# A nanobody against a cold shock domain: side chains at the interface

The target, a cold shock domain-containing protein, poses a problem of mixed chemistry. Its strands expose phenylalanine rings, while lysines, an arginine and acidic residues lie close by. A binder has to cover nonpolar surface without stripping water from charged groups and leaving them unpaired.

Target sequence: MPQGKIKKLTDKGFGFIETETGDLFFHLSAIRDGSFEQLYEGQTVEFESGQGPKGPRAEWVKAVD

Starting nanobody (VHH): QVQLVESGGGMVQPGGSLRLSCAASGFTSGVSLMHWVRRAPGKGPEWVSTILNDIPNRYYADSVKGRFTISRDNAKNTLYLQMNSLKPEDTALYYCAKEELHYDPERPTKTYWGQGTQVTVSS

The predicted pose of the binder on its target:
């Protein structure tokens, strides 16, 4: 499973994961086994990226640690 | 009532430039993503570019990177797409979209679409 580090979290319920191919957007609705408030910048997460008509984003995000 | 109106399309020769505008009206001050998406004849939607309203993050499809620039004027509620070095494969109906984000995981995000503006790149 791909892993990345949370690069940025906003107070508006979305953030970005730093990945090998660049920053990847995620919305809090993609979080599994936790909540947005439990995440922190620099945290290692597992994720799955997808590409749709609105561009690339994480389909799901899960904290590793 | 949220409305998005695209303008600035037209016919241009290869290598030319166009600037598209998307005027947005009738909505709240919430966080949103703004997108440009295009649909060429006989093809499905192709994502072009995205900008966030609150932070300076801009994203581009590989096919347009270095040639297109997305920008936003929040005071005017207007999204722009500067298209340079246009190619025949850029011919498409270009839509802007506004994706409203909700701080509620049980509430789906809502996306509003414009009617599109035609860009034709032909010699």
């Amino acid at each position: 499973m791909p892993q990345g580090k949370i690069k940025k979290l906003t107070d508006k319920g979305f953030g970005f994961i730093e990945t090998e191919t660049g920053d990847l957007f995620f919305h809090l609705s993609a979080i599994r086994d936790g909540s947005f408030e439990q995440l922190y910048e620099g945290q290692t997460v597992e994720f799955e990226s997808g590409q749709g008509p609105k561009g690339p984003r994480a389909e799901w995000v899960k904290a590793v640690d | 009532q949220v409305q998005l109106v695209e303008s600035g399309g037209g016919m241009v020769q290869p290598g030319g430039s166009l600037r598209l505008s998307c005027a947005a009206s009738g909505f709240t001050s919430g966080v949103s993503l703004m997108h440009w998406v295009r649909r060429a004849p006989g093809k499905g939607p192709e994502w072009v570019s995205t900008i966030l309203n609150d932070i300076p993050n801009r994203y581009y499809a590989d096919s347009v990177k270095g040639r297109f620039t997305i920008s936003r004027d929040n005071a005017k509620n207007t999204l722009y797409l500067q298209m340079n070095s246009l190619k025949p494969e850029d011919t498409a109906l270009y839509y802007c979209a506004k994706e409203e984000l909700h701080y509620d995981p049980e509430r789906p995000t809502k996306t509003y679409w414009g009617q599109g503006t035609q860009v034709t790149v032909s010699s």

Every structure and every effect on binding described here came from computation rather than experiment. Each candidate was made from the baseline, the best design up to that point, and compared with it. Residues are numbered sequentially along each chain, not by an antibody scheme, and CDR1, CDR2 and CDR3 are the binder's variable loops.

## 1. Leucine 33 to tyrosine, histidine 35 to asparagine, glutamate 99 to methionine

The predicted effect of these replacements was negative. In the starting binder, Leu33 and His35 of CDR1 lay against target Phe25 and Lys54, respectively, and Glu99 of CDR3 formed salt bridges with target Lys54 and Arg57. The candidate could not be placed reliably on the target. Uncharged methionine cannot form those bridges, a plausible cost, although the other replacements may have contributed.

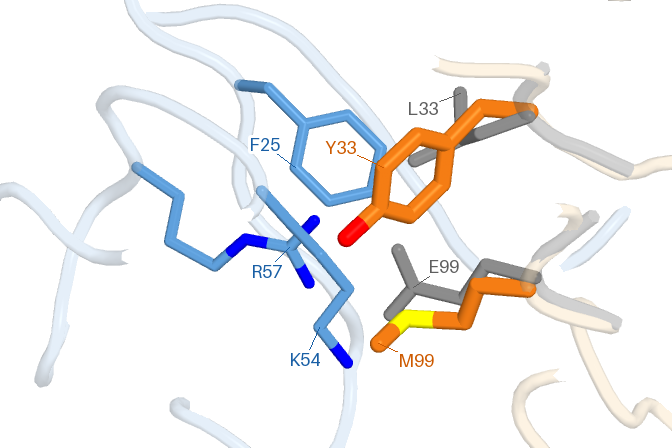
Glutamate 99 to methionine and leucine 33 to tyrosine, overlaid on the earlier pose, with old side chains gray, new ones orange, and target Phe25, Lys54 and Arg57 blue. In every panel, a dashed line is a polar contact in that particular model; the text goes by what most predictions agree on, which may be fewer bonds.

## 2. Histidine 35 to alanine, isoleucine 55 to leucine, leucine 101 to valine

This combination underperformed in silico. Binder His35 had touched target Lys54, Ile55 in CDR2 had met target Phe16, and Leu101 in CDR3 had sat among target Phe14, Phe25 and His27. Alanine and valine are smaller than the residues they replaced and may have left gaps, but no dependable model of the complex was available to show this.

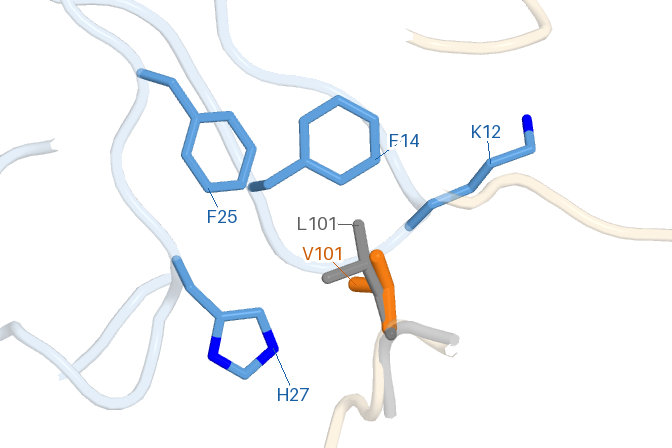
Leucine 101 to valine beside target Lys12, Phe14, Phe25 and His27.

## 3. Histidine 35 to aspartate

Predicted affinity fell with this single CDR1 replacement. An acid might seem a natural partner for target Lys54, which His35 had contacted, but the binder's Glu99 already paired with that lysine. A second carboxylate may have repelled the first or been costly to bury. The candidate's own binding geometry remained uncertain.

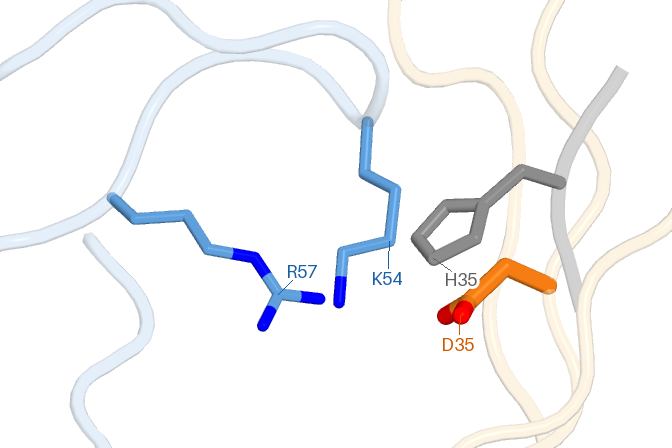
Histidine 35 to aspartate near target Lys54 and Arg57.

## 4. Histidine 35 to glutamate

Glutamate at the same position was also expected to reduce affinity. It reaches one methylene farther than aspartate, yet no trustworthy arrangement emerged to replace histidine's contact with target Lys54. The two acids together suggested that short reach alone was not the difficulty.

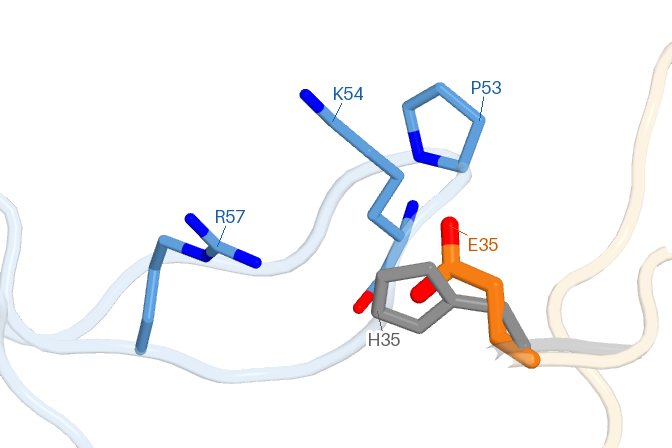
Histidine 35 to glutamate, overlaid on the earlier pose, with target Pro53, Lys54 and Arg57.

## 5. Leucine 52 to phenylalanine

This CDR2 replacement gave a predicted gain and was carried into the new baseline. Leu52 had contacted target Phe14 and Phe16, and Phe52 kept both while extending to Phe25. Binder Val37 also came into contact with target Pro53. The broad, flat ring probably covered the target's aromatic patch more completely than branched leucine could.

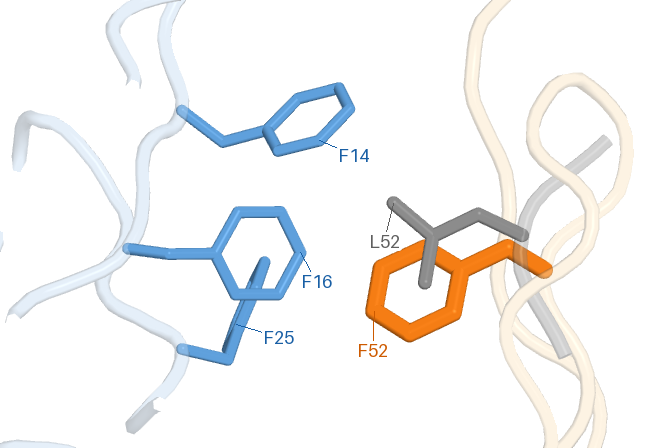
Leucine 52 to phenylalanine with target Phe14, Phe16 and Phe25.

## 6. Isoleucine 55 to tyrosine

Predicted affinity was essentially unchanged, so the baseline kept isoleucine. In that baseline, Ile55 rested on target Phe14 and Phe16. Tyrosine additionally reached target Lys8 and Thr10, and binder Tyr59 gained a hydrogen bond to the backbone of target Asp23. The added contacts did not explain the neutral result, a reminder that a wider footprint need not be a better one.

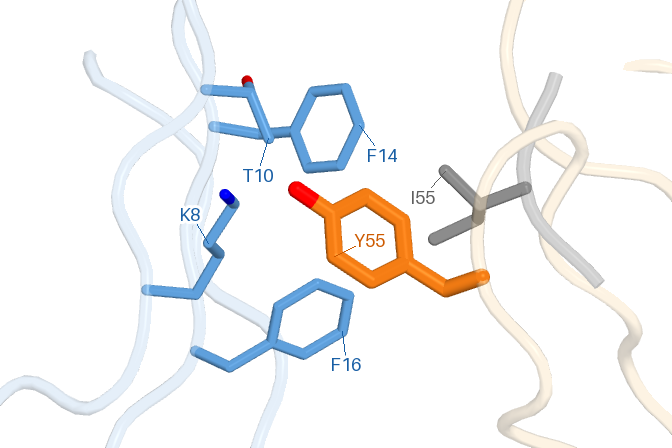
Isoleucine 55 to tyrosine beside target Lys8, Thr10, Phe14 and Phe16.

## 7. Glutamate 99 to aspartate

Shortening this CDR3 side chain caused a large predicted loss. Glu99 had lain against target Lys54 and paired with the charges of both Lys54 and Arg57, whereas the aspartate candidate had no reliable placement. Because the charge was preserved, geometry was the likely cause: a carboxylate held one methylene closer to the backbone may not have reached its partners.

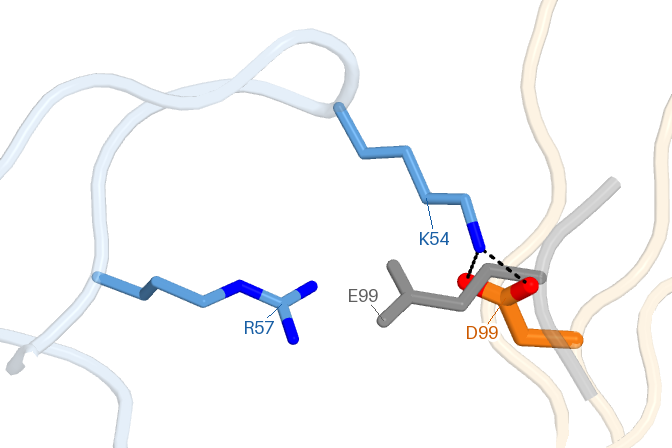
Glutamate 99 to aspartate near target Lys54 and Arg57.

## 8. Valine 31 to leucine, tyrosine 103 to histidine, threonine 111 to asparagine

Together, these replacements were expected to reduce affinity. Val31 in CDR1 had contacted target Lys12 and Phe14. In CDR3, Tyr103 had covered the target loop from Asp11 to Gly13, and Thr111 had hydrogen-bonded to target Lys54. Crowding by leucine, a smaller ring or a displaced hydrogen bond could each have mattered, but the modelled complex was too uncertain to distinguish them.

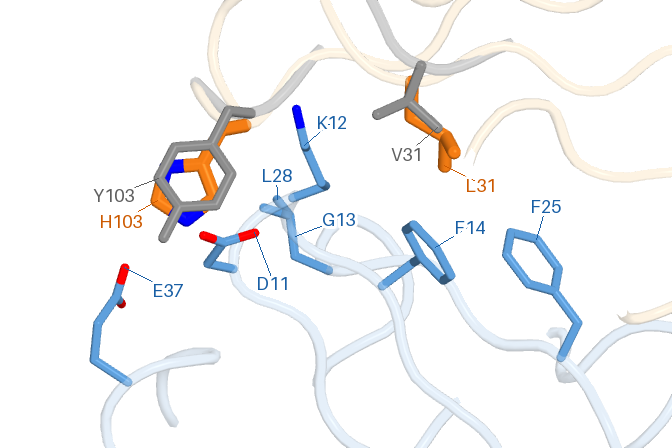
Tyrosine 103 to histidine and valine 31 to leucine, with target residues including Asp11, Lys12, Gly13 and Phe14.

## 9. Leucine 101 to histidine

The histidine candidate underperformed the baseline in silico. Binder Leu101 had nestled against the rings of target Phe14, Phe25 and His27, and the new contacts could not be assigned with confidence. Histidine's ring nitrogens need hydrogen-bond partners when buried, which this largely nonpolar site may not have supplied.

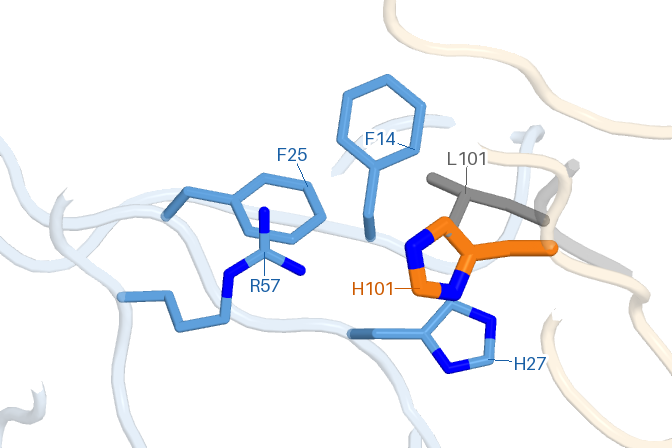
Leucine 101 to histidine among target Phe14, Phe25, His27 and Arg57.

## 10. Histidine 35 to tryptophan, isoleucine 55 to methionine, proline 105 to valine

This set had a negative predicted effect. Trp35 still met target Lys54, Met55 added target Lys8 and Thr10 to the contacts of isoleucine, and Val105 in CDR3 touched target Ser29 as well as Leu28. Target Lys54 also gained a contact from binder Leu33, and its backbone gained hydrogen bonds from binder Trp47 and Thr50.

In exchange, binder Val37 and Pro45 parted from target Pro53, and binder Phe52 from target Phe14. The interface apparently shifted at a net cost, which could not be assigned to any one replacement.

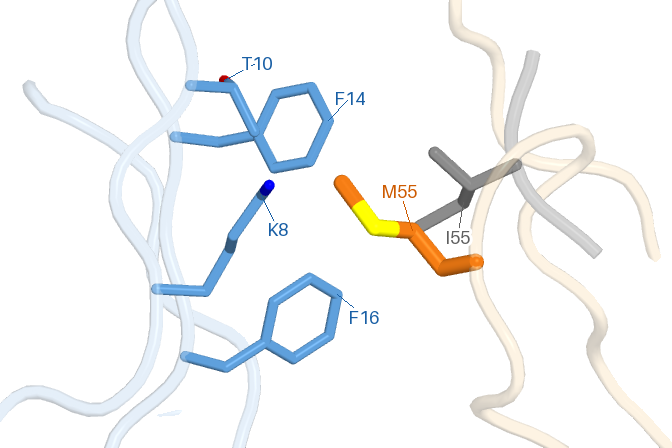
Isoleucine 55 to methionine with target Lys8, Thr10, Phe14 and Phe16.

## 11. Phenylalanine 52 to arginine

Predicted affinity fell sharply. Binder Phe52 had spanned target Phe14, Phe16 and Phe25, and no convincing complex was obtained with arginine. Although arginine can stack on aromatic rings, burying its charge and ordering its flexible chain probably cost more than such stacking returned.

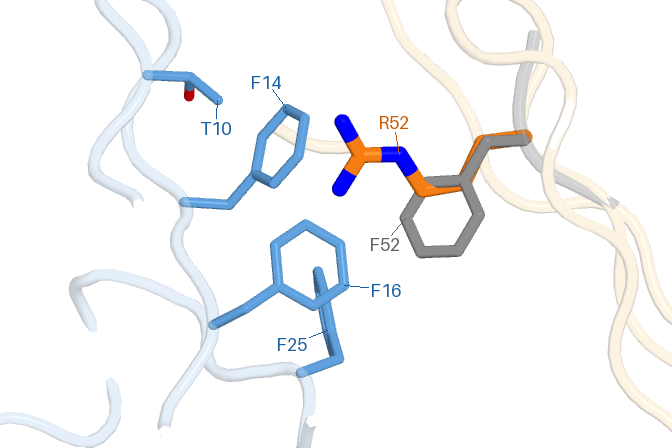
Phenylalanine 52 to arginine, overlaid on the earlier pose, with target Thr10, Phe14, Phe16 and Phe25.

## 12. Histidine 102 to tyrosine

This CDR3 replacement was expected to enhance affinity, and it joined Phe52 in the baseline. The old and new residues both made a backbone hydrogen bond to target His27, so their direct contacts did not account for the difference. Binder Thr109 newly touched His27, hinting that tyrosine acted indirectly through the shape of the loop.

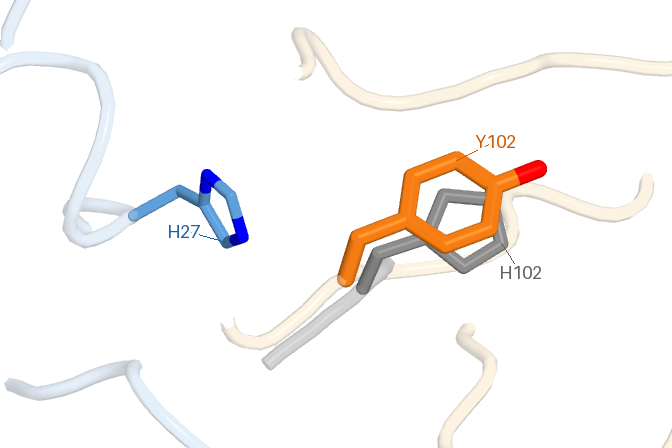
Histidine 102 to tyrosine beside target His27.

## 13. Tyrosine 59 to methionine, glutamate 99 to tryptophan, threonine 111 to tryptophan

The predicted effect was strongly negative. Tyr59 in CDR2 had only grazed target Phe16, but binder Glu99 and Thr111 had both made polar contacts with target Lys54, and Glu99 had also paired with target Arg57. The candidate's orientation was unresolved. Exchanging those polar partners for bulky indole rings was a likely burden, though this combination did not isolate it.

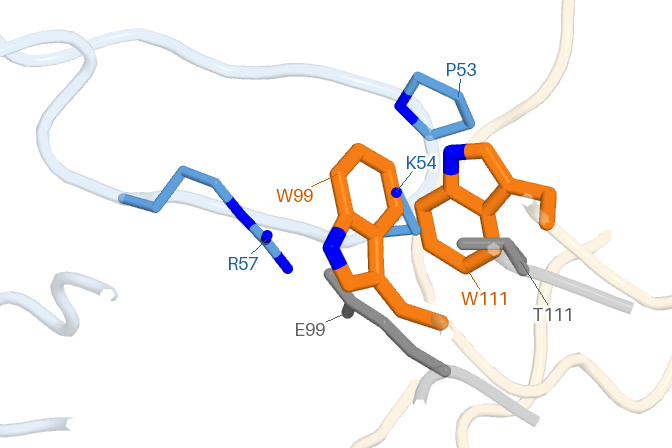
Glutamate 99 to tryptophan and threonine 111 to tryptophan, overlaid on the earlier pose, with target Pro53, Lys54 and Arg57.

## 14. Leucine 33 to valine, aspartate 54 to glutamate, isoleucine 55 to valine

Predicted affinity rose, and all three replacements entered the baseline. Leu33 had touched target Phe25, whereas Val33 made no consistent target contact. In CDR2, Glu54 lay against target Lys12 as aspartate had, and Val55 kept target Phe16 while adding Lys8. Binder Asn57 also settled against Phe16. The smaller side chains may have let CDR2 seat more closely, but no single replacement could be credited.

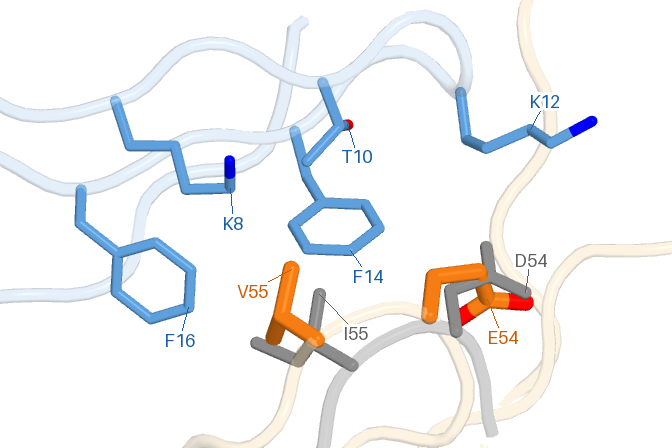
Isoleucine 55 to valine and aspartate 54 to glutamate, with target Lys8, Thr10, Lys12, Phe14 and Phe16.

## 15. Histidine 35 to glutamine

Glutamine brought a large predicted loss. It contacted target Lys54 as histidine had, and the only contact to disappear was that of binder Asn57 with target Phe16. So small a change poorly explained the size of the effect. Since both acids had also underperformed in silico, the position may have depended on the shape or hydrogen-bonding pattern of the imidazole ring.

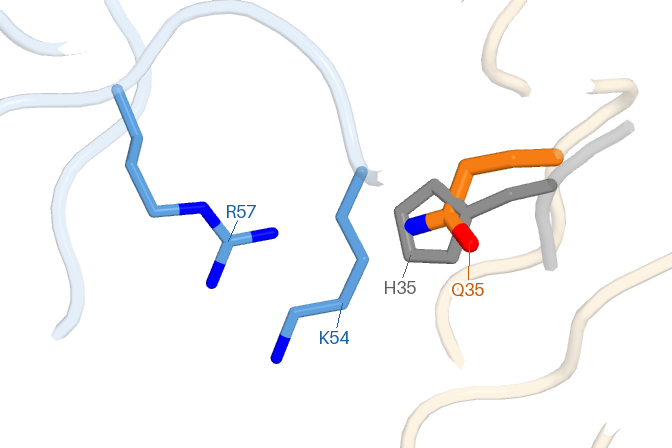
Histidine 35 to glutamine near target Lys54 and Arg57.

## 16. Phenylalanine 52 to valine

This replacement was expected to reduce affinity greatly. Val52 retained target Phe14 but no longer reached Phe16 or Phe25. Binder Val33 picked up Phe25, while binder Asn57 lost Phe16 and binder Leu101 lost Phe14. Valine was evidently too small for the patch, and the packing around it seemed to loosen as well.

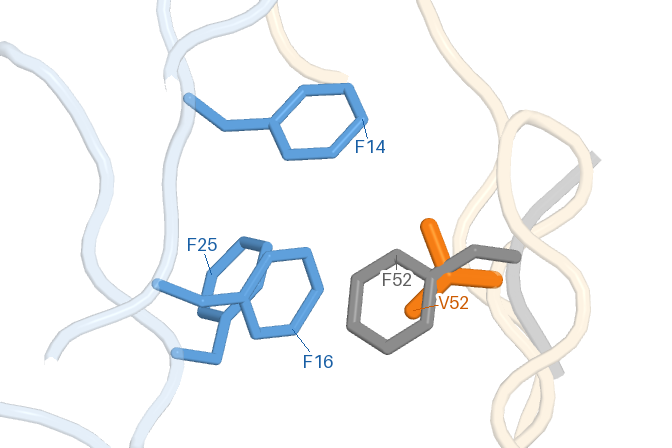
Phenylalanine 52 to valine with target Phe14, Phe16 and Phe25.

## 17. Phenylalanine 52 to leucine

With leucine restored, the candidate underperformed in silico by a wide margin. Leu52 touched target Phe14 and Phe16 but missed Phe25. Binder Val55 also separated from target Lys8 and Phe16, and binder Asn57 from Phe16. The gap between leucine and phenylalanine was larger than in candidate 5, suggesting that the replacements adopted since then relied on the ring.

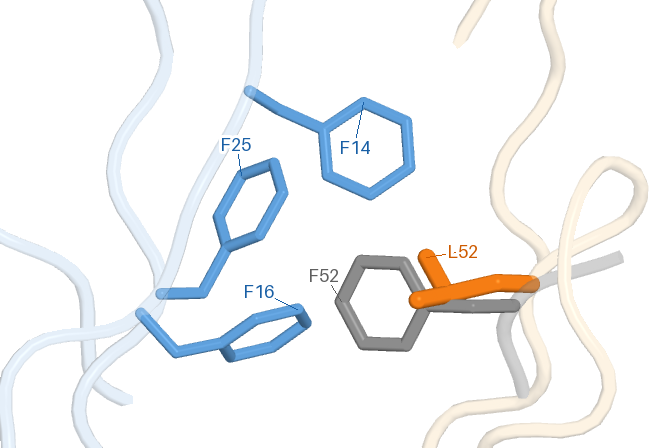
Phenylalanine 52 to leucine with target Phe14, Phe16 and Phe25.

## 18. Valine 31 to tryptophan, histidine 35 to aspartate, phenylalanine 52 to isoleucine

Predicted affinity fell steeply. Binder Val31 had met target Lys12 and Phe14, His35 had met target Lys54, and Phe52 had covered the aromatic patch. No reliable structure showed what replaced these contacts. Aspartate 35 had been unfavorable alone, as had every single replacement of Phe52, so both changes probably contributed. The part played by tryptophan remained unknown.

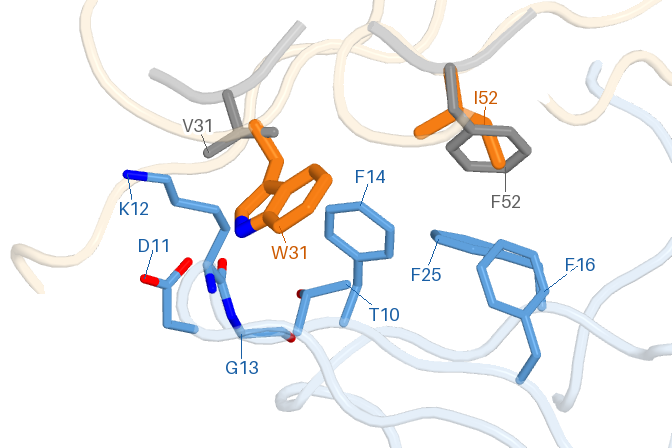
Valine 31 to tryptophan and phenylalanine 52 to isoleucine, overlaid on the earlier pose, with target residues including Lys12, Phe14, Phe16 and Phe25.

## The resulting design

Candidate 14 was the best overall and far outperformed the starting design in silico. It differed from the start by Val33, Phe52, Glu54, Val55 and Tyr102, and its interface was predicted with moderate confidence.

Final sequence: QVQLVESGGGMVQPGGSLRLSCAASGFTSGVSVMHWVRRAPGKGPEWVSTIFNEVPNRYYADSVKGRFTISRDNAKNTLYLQMNSLKPEDTALYYCAKEELYYDPERPTKTYWGQGTQVTVSS

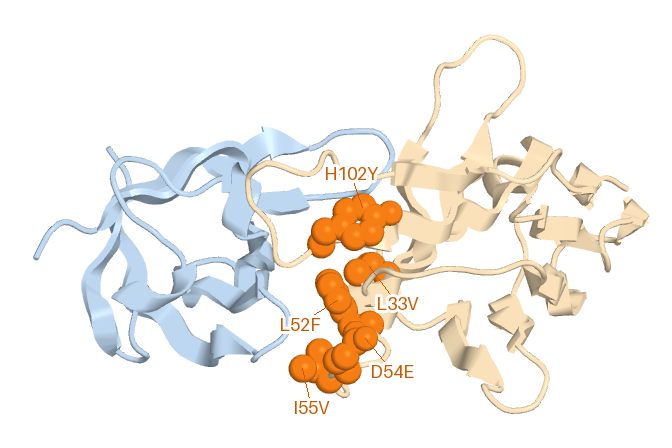
The whole final complex, with the target pale blue, the binder pale orange and the side chains that differ from the start as orange spheres.

## What this target wants from a binder

Over target Phe14, Phe16 and Phe25, the predictions favored an aromatic ring at binder position 52, supported by nonpolar leucine at 101. Around target Lys54 and Arg57, they favored the full reach of glutamate at binder position 99 and histidine at 35. Tyrosine was preferred to histidine at 102, while position 55 accommodated isoleucine, tyrosine and, in combination, valine.

The modelled interface also drew on binder Val31, Tyr103, Pro105 and Thr111, and on framework Pro45 and Trp47 against the target segment from Pro53 to Pro56. None of these was varied alone, so their requirements were less clear.

The predictions disfavored aliphatic or charged side chains at 52, a shorter acid at 99, acids or glutamine at 35, and histidine at 101. Overall, they favored side chains whose length and shape suited the site, and neither an opposite charge nor extra contacts sufficed alone.